Student: How does a binder grip a surface that mixes lysines, arginines and acidic groups with prolines, tyrosines and greasy side chains? That is the problem posed by this site on a DUF432 domain-containing protein from unclassified Theionarchaea.

The target is: MFGTYEVGKSVTVAHYTLHMYQDSGVFTYERTDGSNIVSSTVISSASSFCIHPLEPVTQPKEISHHLLIQLTDPLYMAPKSQVTCYVTFPIELGIYISSKDEKEQIDSFTLTRPKYTLYGTPEHGEVCKLWNSPLHHSIPEVDPAYEGIMMVEITNGSGNWTKITKMVFDAYGMKIFFGDFACMNATLEIINNGTARTAFLEKPLMESMKKAVEYFTLRKILMVEKGGYLMEWGI

The starting nanobody is: QVQLQESGGGLVQAGGSLRLSCVASGRTLSGYSMVWFRQAPGKERKFVAAIKDSGTHDAESVKGRFTISRDNAKNTVHLQMNSLKPEDTAVYYCHSSHYPLKESYWGKGTQVTVSS

Folding the sequences together gives this model.
Amino acid sequence: MFGTYEVGKSVTVAHYTLHMYQDSGVFTYERTDGSNIVSSTVISSASSFCIHPLEPVTQPKEISHHLLIQLTDPLYMAPKSQVTCYVTFPIELGIYISSKDEKEQIDSFTLTRPKYTLYGTPEHGEVCKLWNSPLHHSIPEVDPAYEGIMMVEITNGSGNWTKITKMVFDAYGMKIFFGDFACMNATLEIINNGTARTAFLEKPLMESMKKAVEYFTLRKILMVEKGGYLMEWGI
Amino acid sequence: QVQLQESGGGLVQAGGSLRLSCVASGRTLSGYSMVWFRQAPGKERKFVAAIKDSGTHDAESVKGRFTISRDNAKNTVHLQMNSLKPEDTAVYYCHSSHYPLKESYWGKGTQVTVSS
């Protein structure tokens, strides 16, 4: 369902229908739930619209900029070891029109219900969007309207056995790609039993995948910290 | 810099109502994410409700009973709590954050006790 659609085509995403039509010299985009119009935009000129995945913290209205993925079962990492695994993340969708190679967002939504939690102490903690996922050793099958796939390279650089129960990610560093499904490529570097660093790689899972429009652009948000996010309050 | 002060807690009978307020001082928090958390004795701090701009989100356990709102002119966030239950007994904390500035603040909390 990700990709570009011409004016006059209808797209079904779960219970929503997305449609753009021309009437009286102007274009109208609509997202409908049955007979109810739940989003609408009037556009002076358009030939197509596209559907891209968004950083999974934009719905609702950016209450948090961090995603906490709670693992269903803990992972135990041997000292000085490395593993690649997969988790899922909730899908959020952006609807865009193009003008001179720039994309403008005209709608956004999710089919998942947001949950929130606190990572850390009351004094210094982060409010995070909460998502639960098992760890997978291979790419799982997902419904691309509901879940994306994050490949995570986990490295235990410490001299200790380390138990991992959760991963926390800063949305301002996310690099999302898509094809039949959305994906991210991430790293988690264990520093010690209570700390780790998460970051993202600008790599798709498959070469055929396209990079999604970034909701948090680096040119507009120069305060995004390179090197990822430091998890300081447990892993 | 910014200080958050909660008020409006107290003792109330089950089925009753309370209105919590969180007043910010030192800076206008227009554009900040504002969140209420609560902590029952011996338990972890849990999300209650959040507001950013005009968008809101409530925890399932309080949906339909609690309403978060914001008065930017008074730099205040409110939590209207209706149909209170003994399970709502907790210290309620206000939290404020602004990611681009990497700022976050917590209030000291206000006690809410719901008797049966």

Tutor: It has to cover nonpolar surface while giving buried polar groups partners. All structures and binding changes here are computed predictions, not laboratory measurements. Numbering runs sequentially along each chain, without an antibody scheme. Each step is compared with the current lead, and its mutations stay only if it does better.

Student: Is S54→T with Y99→E bad news for binding?

Tutor: Yes, predicted binding suffers. In the binder, S54 of CDR2 hydrogen-bonds to target K61, while Y99 of CDR3 lies against target H65, H66, D170 and Y172 and hydrogen-bonds to D170. The variant has no reliable placement, but glutamate may be repelled by that aspartate.

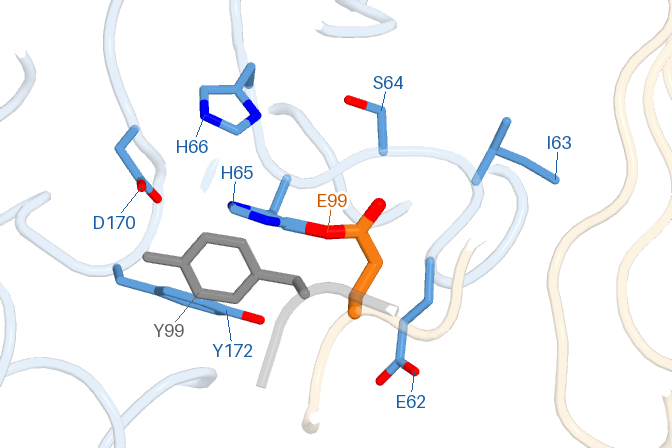
Y99→E near target H65, H66, D170 and Y172, with the old side chain gray, the new one orange and target residues blue. Throughout, dashed lines are the polar contacts of just the one model drawn; the description keeps to bonds found in a majority of the models.

Student: Does binding get worse or better with S54→T and Y99→R?

Tutor: Much worse, the predictions say, and the pose is again uncertain. Neither charge fares well at 99, which suggests the ring matters, though both variants also carry S54→T.

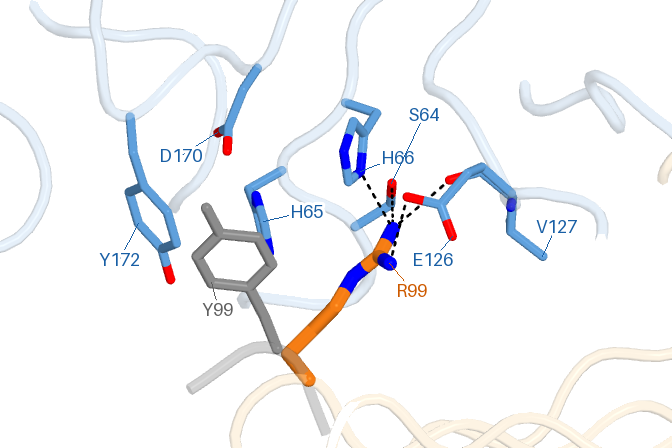
Y99→R near target H65, H66, D170 and Y172.

Student: I'm thinking about T28→S with S54→D. Worth it?

Tutor: Probably, yes. A gain is predicted, and this becomes the current lead. Position 28 in CDR1 has no stable contact before or after, and D54 gives up the hydrogen bond to target K61 without a steady replacement. The contacts don't explain this gain.

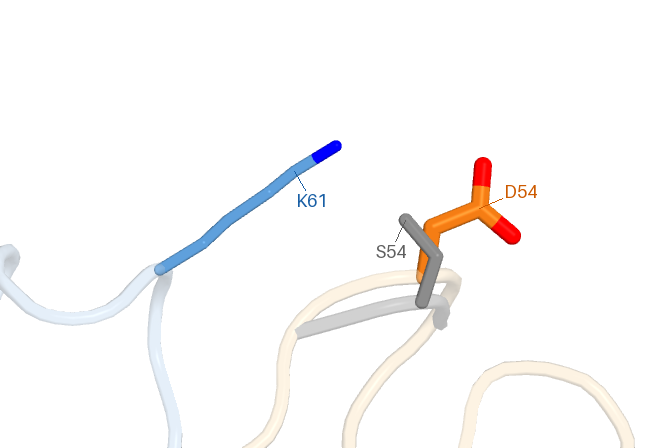
S54→D beside target K61.

Student: Frankly, does Y99→T with K102→V hurt?

Tutor: Yes, predicted binding drops sharply, leaving no trustworthy pose. These CDR3 mutations remove both the tyrosine ring and the charge that formed a salt bridge with target E225. Either loss could be responsible.

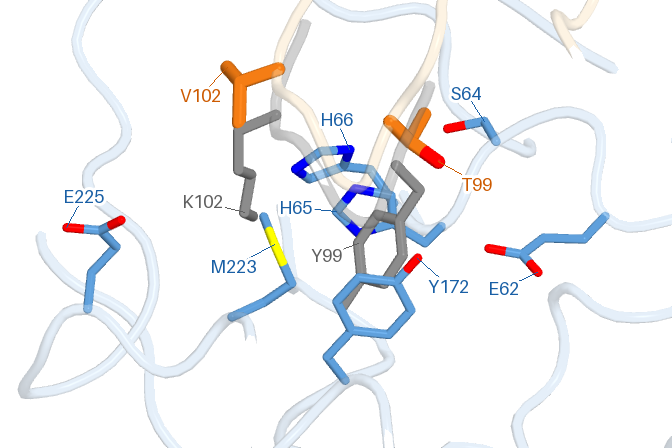
Y99→T and K102→V near target H65, H66, Y172 and E225.

Student: Which way does binding go with H95→M and P100→V?

Tutor: Down, in the prediction. In CDR3, methionine rests on target V127 just as histidine does, and valine reaches target M223 where proline has no steady partner. Nothing in those contacts accounts for the decline.

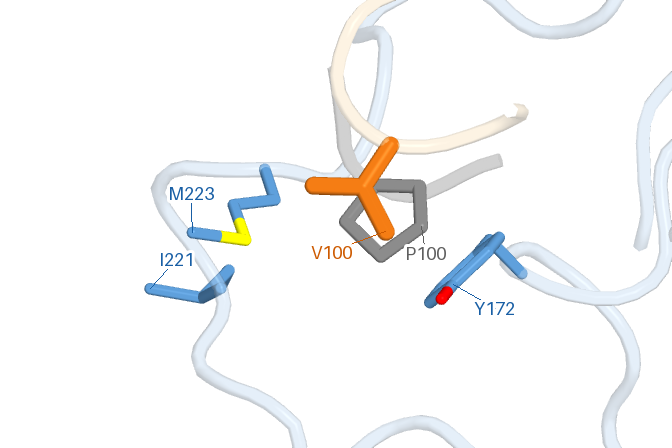
P100→V near target Y172, I221 and M223.

Student: Are H57→D and P100→F worth making?

Tutor: Probably; binding is expected to rise, so both join the current lead. In CDR2, H57 touches target P60, R113, P114 and Y116 and hydrogen-bonds to the P114 backbone. Aspartate keeps the P60 and Y116 contacts and forms a salt bridge with R113. The binder's F100 settles against target Y172 and M223, natural partners for an aromatic ring. Elsewhere, K52 gains a hydrogen bond to the target's E62 backbone, and D54 a salt bridge to target K61. Neither mutation can be credited alone.

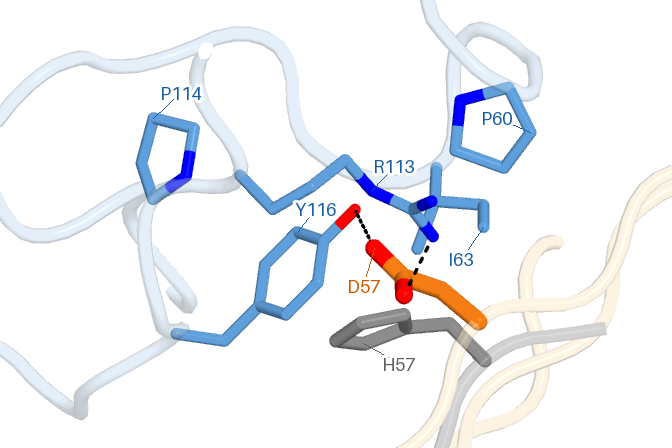
H57→D among target P60, R113, P114 and Y116.

Student: Is D54→E with K102→L bad for binding?

Tutor: Yes, a large loss is predicted, with no dependable pose. Glutamate keeps the charge, but its extra length may spoil the pairing with target K61. The binder's K102 only grazes target M223 by now, although losing its charge could still matter.

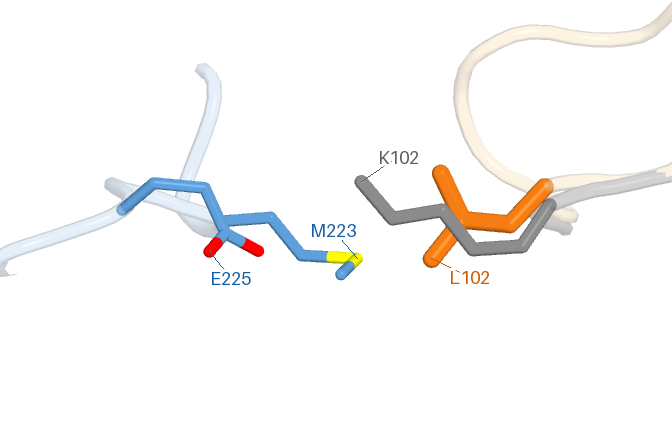
K102→L, laid onto the earlier design's pose, near target M223 and E225.

Student: Better or worse with A50→P and D54→F?

Tutor: Far worse, as modelled, and the new contacts are uncertain. A50 in CDR2 sits against target I63, and proline may distort the backbone there. Phenylalanine cannot reproduce D54's salt bridge to target K61.

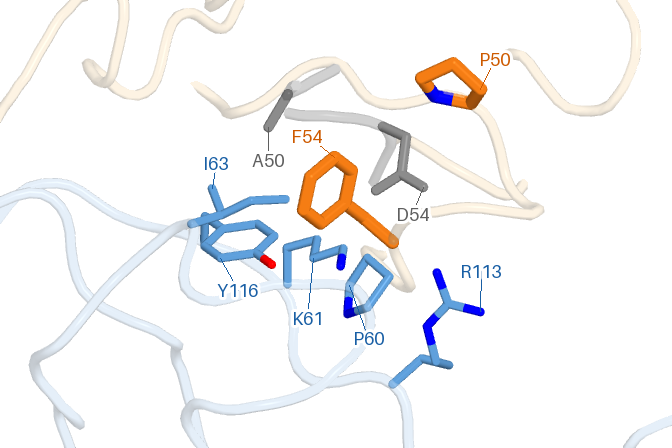
D54→F and A50→P, laid onto the earlier design's pose, near target K61, I63 and Y116.

Student: Would S33→K with D54→Y pay off?

Tutor: Probably not; predicted binding falls steeply, and no clear pose emerges. S33 in CDR1 touches target I63 and hydrogen-bonds to its backbone, a close fit that a long lysine may crowd. Tyrosine also removes the charge facing target K61.

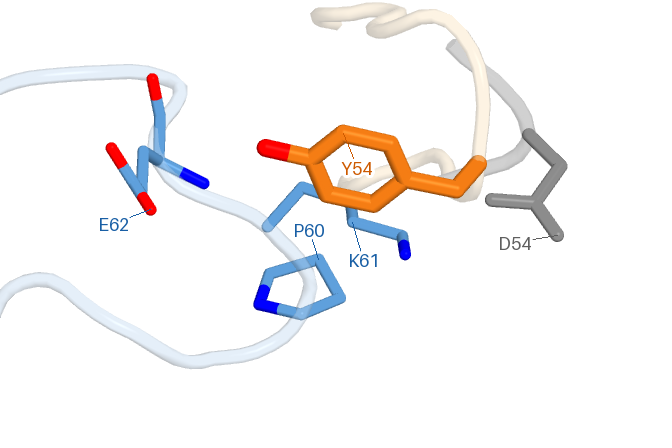
D54→Y, laid onto the earlier design's pose, near target P60, K61 and E62.

Student: Do S33→P and H98→N cost any binding?

Tutor: Yes, a great deal in the prediction, and the binder's placement is unresolved. Proline has no hydroxyl or backbone NH to offer target I63. H98 in CDR3 has no stable target contact, but might help shape its loop.

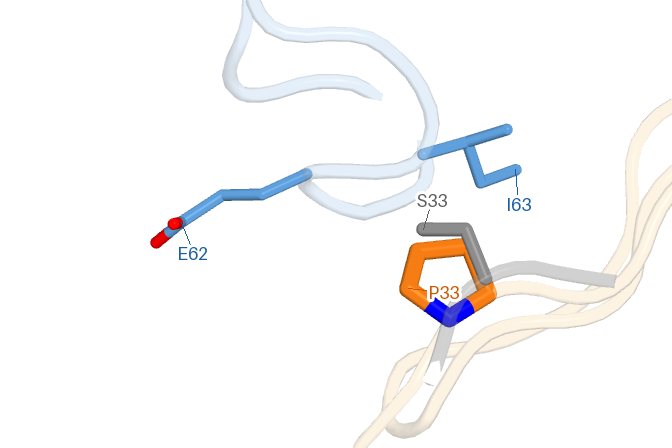
S33→P, laid onto the earlier design's pose, beside target E62 and I63.

Student: Is binding weaker or stronger with G55→D and F100→A?

Tutor: It is expected to be much weaker, with no convincing pose. Alanine lacks the ring that covers target Y172 and M223. G55 in CDR2 only brushes target K61 and I63, and aspartate may fit poorly there.

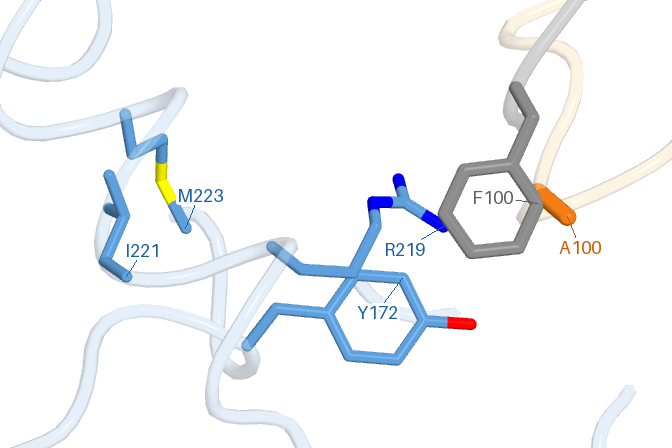
F100→A near target Y172, R219 and M223.

Student: How about G55→A with D57→S? Worth it?

Tutor: Probably, yes. A large gain is predicted, and both enter the current lead. Alanine turns glycine's glancing touch into packing against target P60 and K61. Serine keeps the contact with target P60, gives up Y116 and the R113 salt bridge, and hydrogen-bonds to the P114 backbone. The binder's D53 takes over from D54 in pairing with target K61, while its K52 and F47 gain contacts with target K61 and K115, respectively. Together, the two small side chains may let CDR2 seat more snugly.

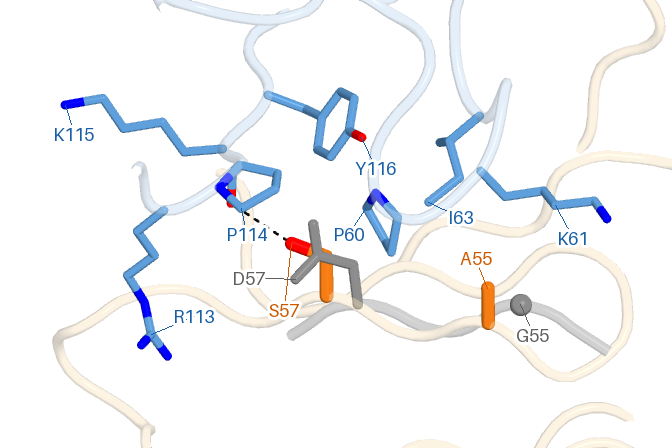
D57→S and G55→A among target P60, K61, R113 and P114.

Student: Is D58→Y with F100→P bad news?

Tutor: Yes, modelled binding suffers badly. D58 in CDR2 holds target R113 through a salt bridge and a backbone hydrogen bond, whereas tyrosine hardly reaches it. Proline loses target Y172 and M223. The binder's F47 also stops packing against target K115, and its Y99 against target D170.

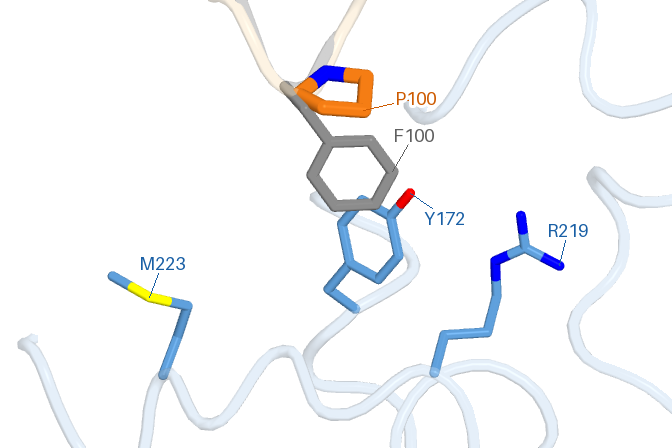
F100→P near target Y172, R219 and M223.

Student: Does binding fall or rise with D58→A and Y99→G?

Tutor: It is predicted to fall a long way. Alanine keeps the backbone hydrogen bond to target R113 but loses the salt bridge. Glycine merely skims target H65 and Y172, with no bond to D170. The binder's F100 loses target Y172 too, so the neighbouring rings may support each other.

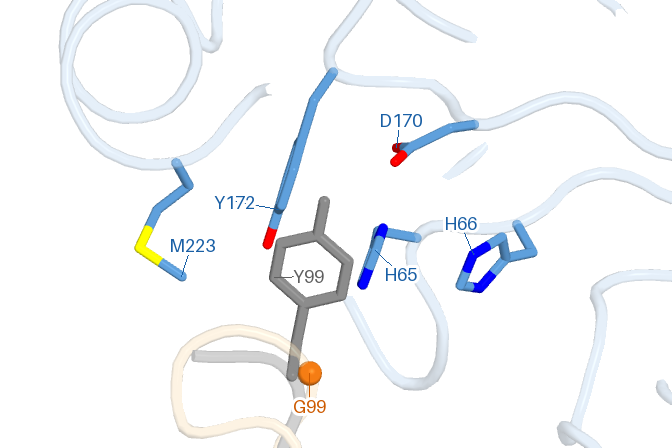
Y99→G near target H65, H66, D170 and Y172.

Student: Is there a case for S33→H with S57→K?

Tutor: Probably not; computed binding is far poorer, without a credible pose. Both serines hydrogen-bond to the target backbone, at I63 and P114. Histidine may be too bulky at 33. Position 57 accommodates histidine in earlier leads, so lysine's trouble there could be its charge near target R113.

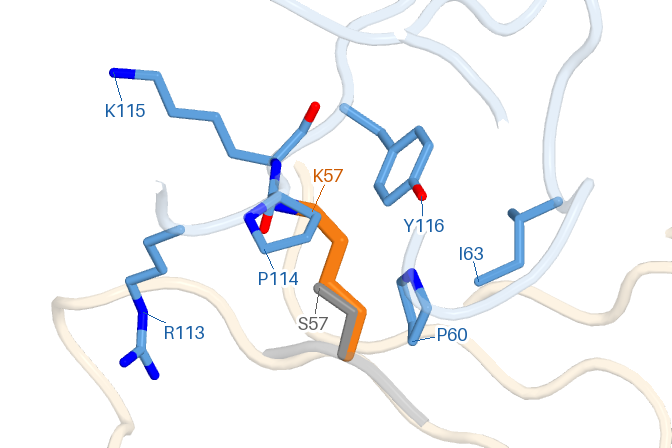
S57→K, laid onto the earlier design's pose, near target P60, R113 and P114.

Student: Do K52→H and F100→E harm binding?

Tutor: Yes, severely, by the prediction. K52 in CDR2 lies along target K61, E62 and I63 and hydrogen-bonds to the E62 backbone; histidine retains only K61. Glutamate at 100 loses the ring's packing and sits near target E62, where like charges probably repel. A new hydrogen bond from the binder's S33 to that residue's backbone apparently cannot compensate.

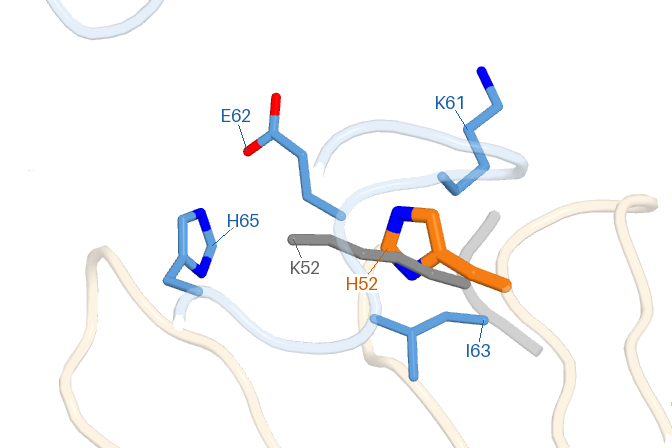
K52→H beside target K61, E62 and I63.

Student: And with S33→P and F100→D, worse or better?

Tutor: Worse, as predicted. Proline still touches target I63 but loses the hydrogen bond, and aspartate finds no steady partner. Packing also lapses between the binder's K52, E60 and Y99 and the target's I63, R113 and D170, respectively.

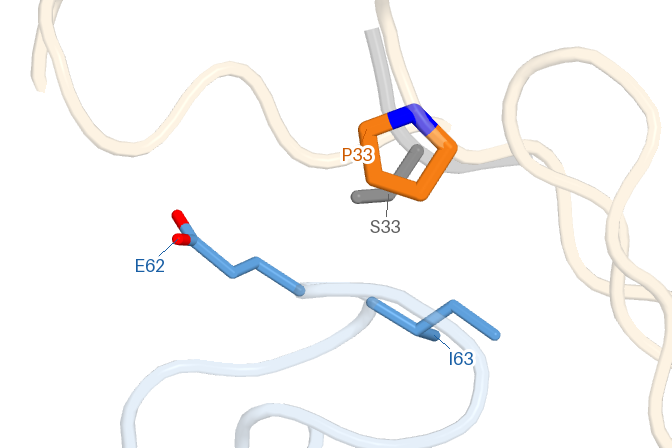
S33→P beside target E62 and I63.

Student: Which design comes out best overall?

Tutor: The one carrying T28→S, S54→D, G55→A, H57→S and P100→F. Its predicted binding is far better than the start's, and its interface is modelled with confidence.

Its sequence is: QVQLQESGGGLVQAGGSLRLSCVASGRSLSGYSMVWFRQAPGKERKFVAAIKDDATSDAESVKGRFTISRDNAKNTVHLQMNSLKPEDTAVYYCHSSHYFLKESYWGKGTQVTVSS

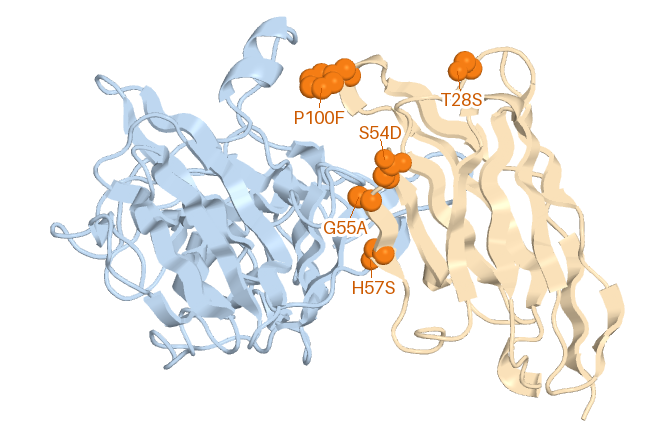
The whole final complex, with the target pale blue, the binder pale orange and side chains that differ from the start as orange spheres.

Student: So what does this target want from a binder?

Tutor: The mutations come in pairs, so individual preferences are inferences. In CDR3, the predictions favor adjacent aromatic rings: tyrosine at 99, against target H65, H66 and Y172 and bonded to D170, and phenylalanine at 100, over target Y172 and M223.

In the other loops, they favor small residues close to the target: serines at 33 and 57 for hydrogen bonds to its backbone, and alanine at 55 for packing. A long lysine at 52 follows the target from K61 to I63. Acidic groups meet its positive charges, with the binder's D53 at target K61, and its D58 and E60 at target R113. The framework's F37, R45, F47 and W106 cover a patch including target Y116, L118, P122 and V127, though no step varies them.

The predictions argue against removing either CDR3 ring, putting proline or bulky residues at 33, placing a positive charge at 57, or giving up the lysine at 52 or the acid at 58.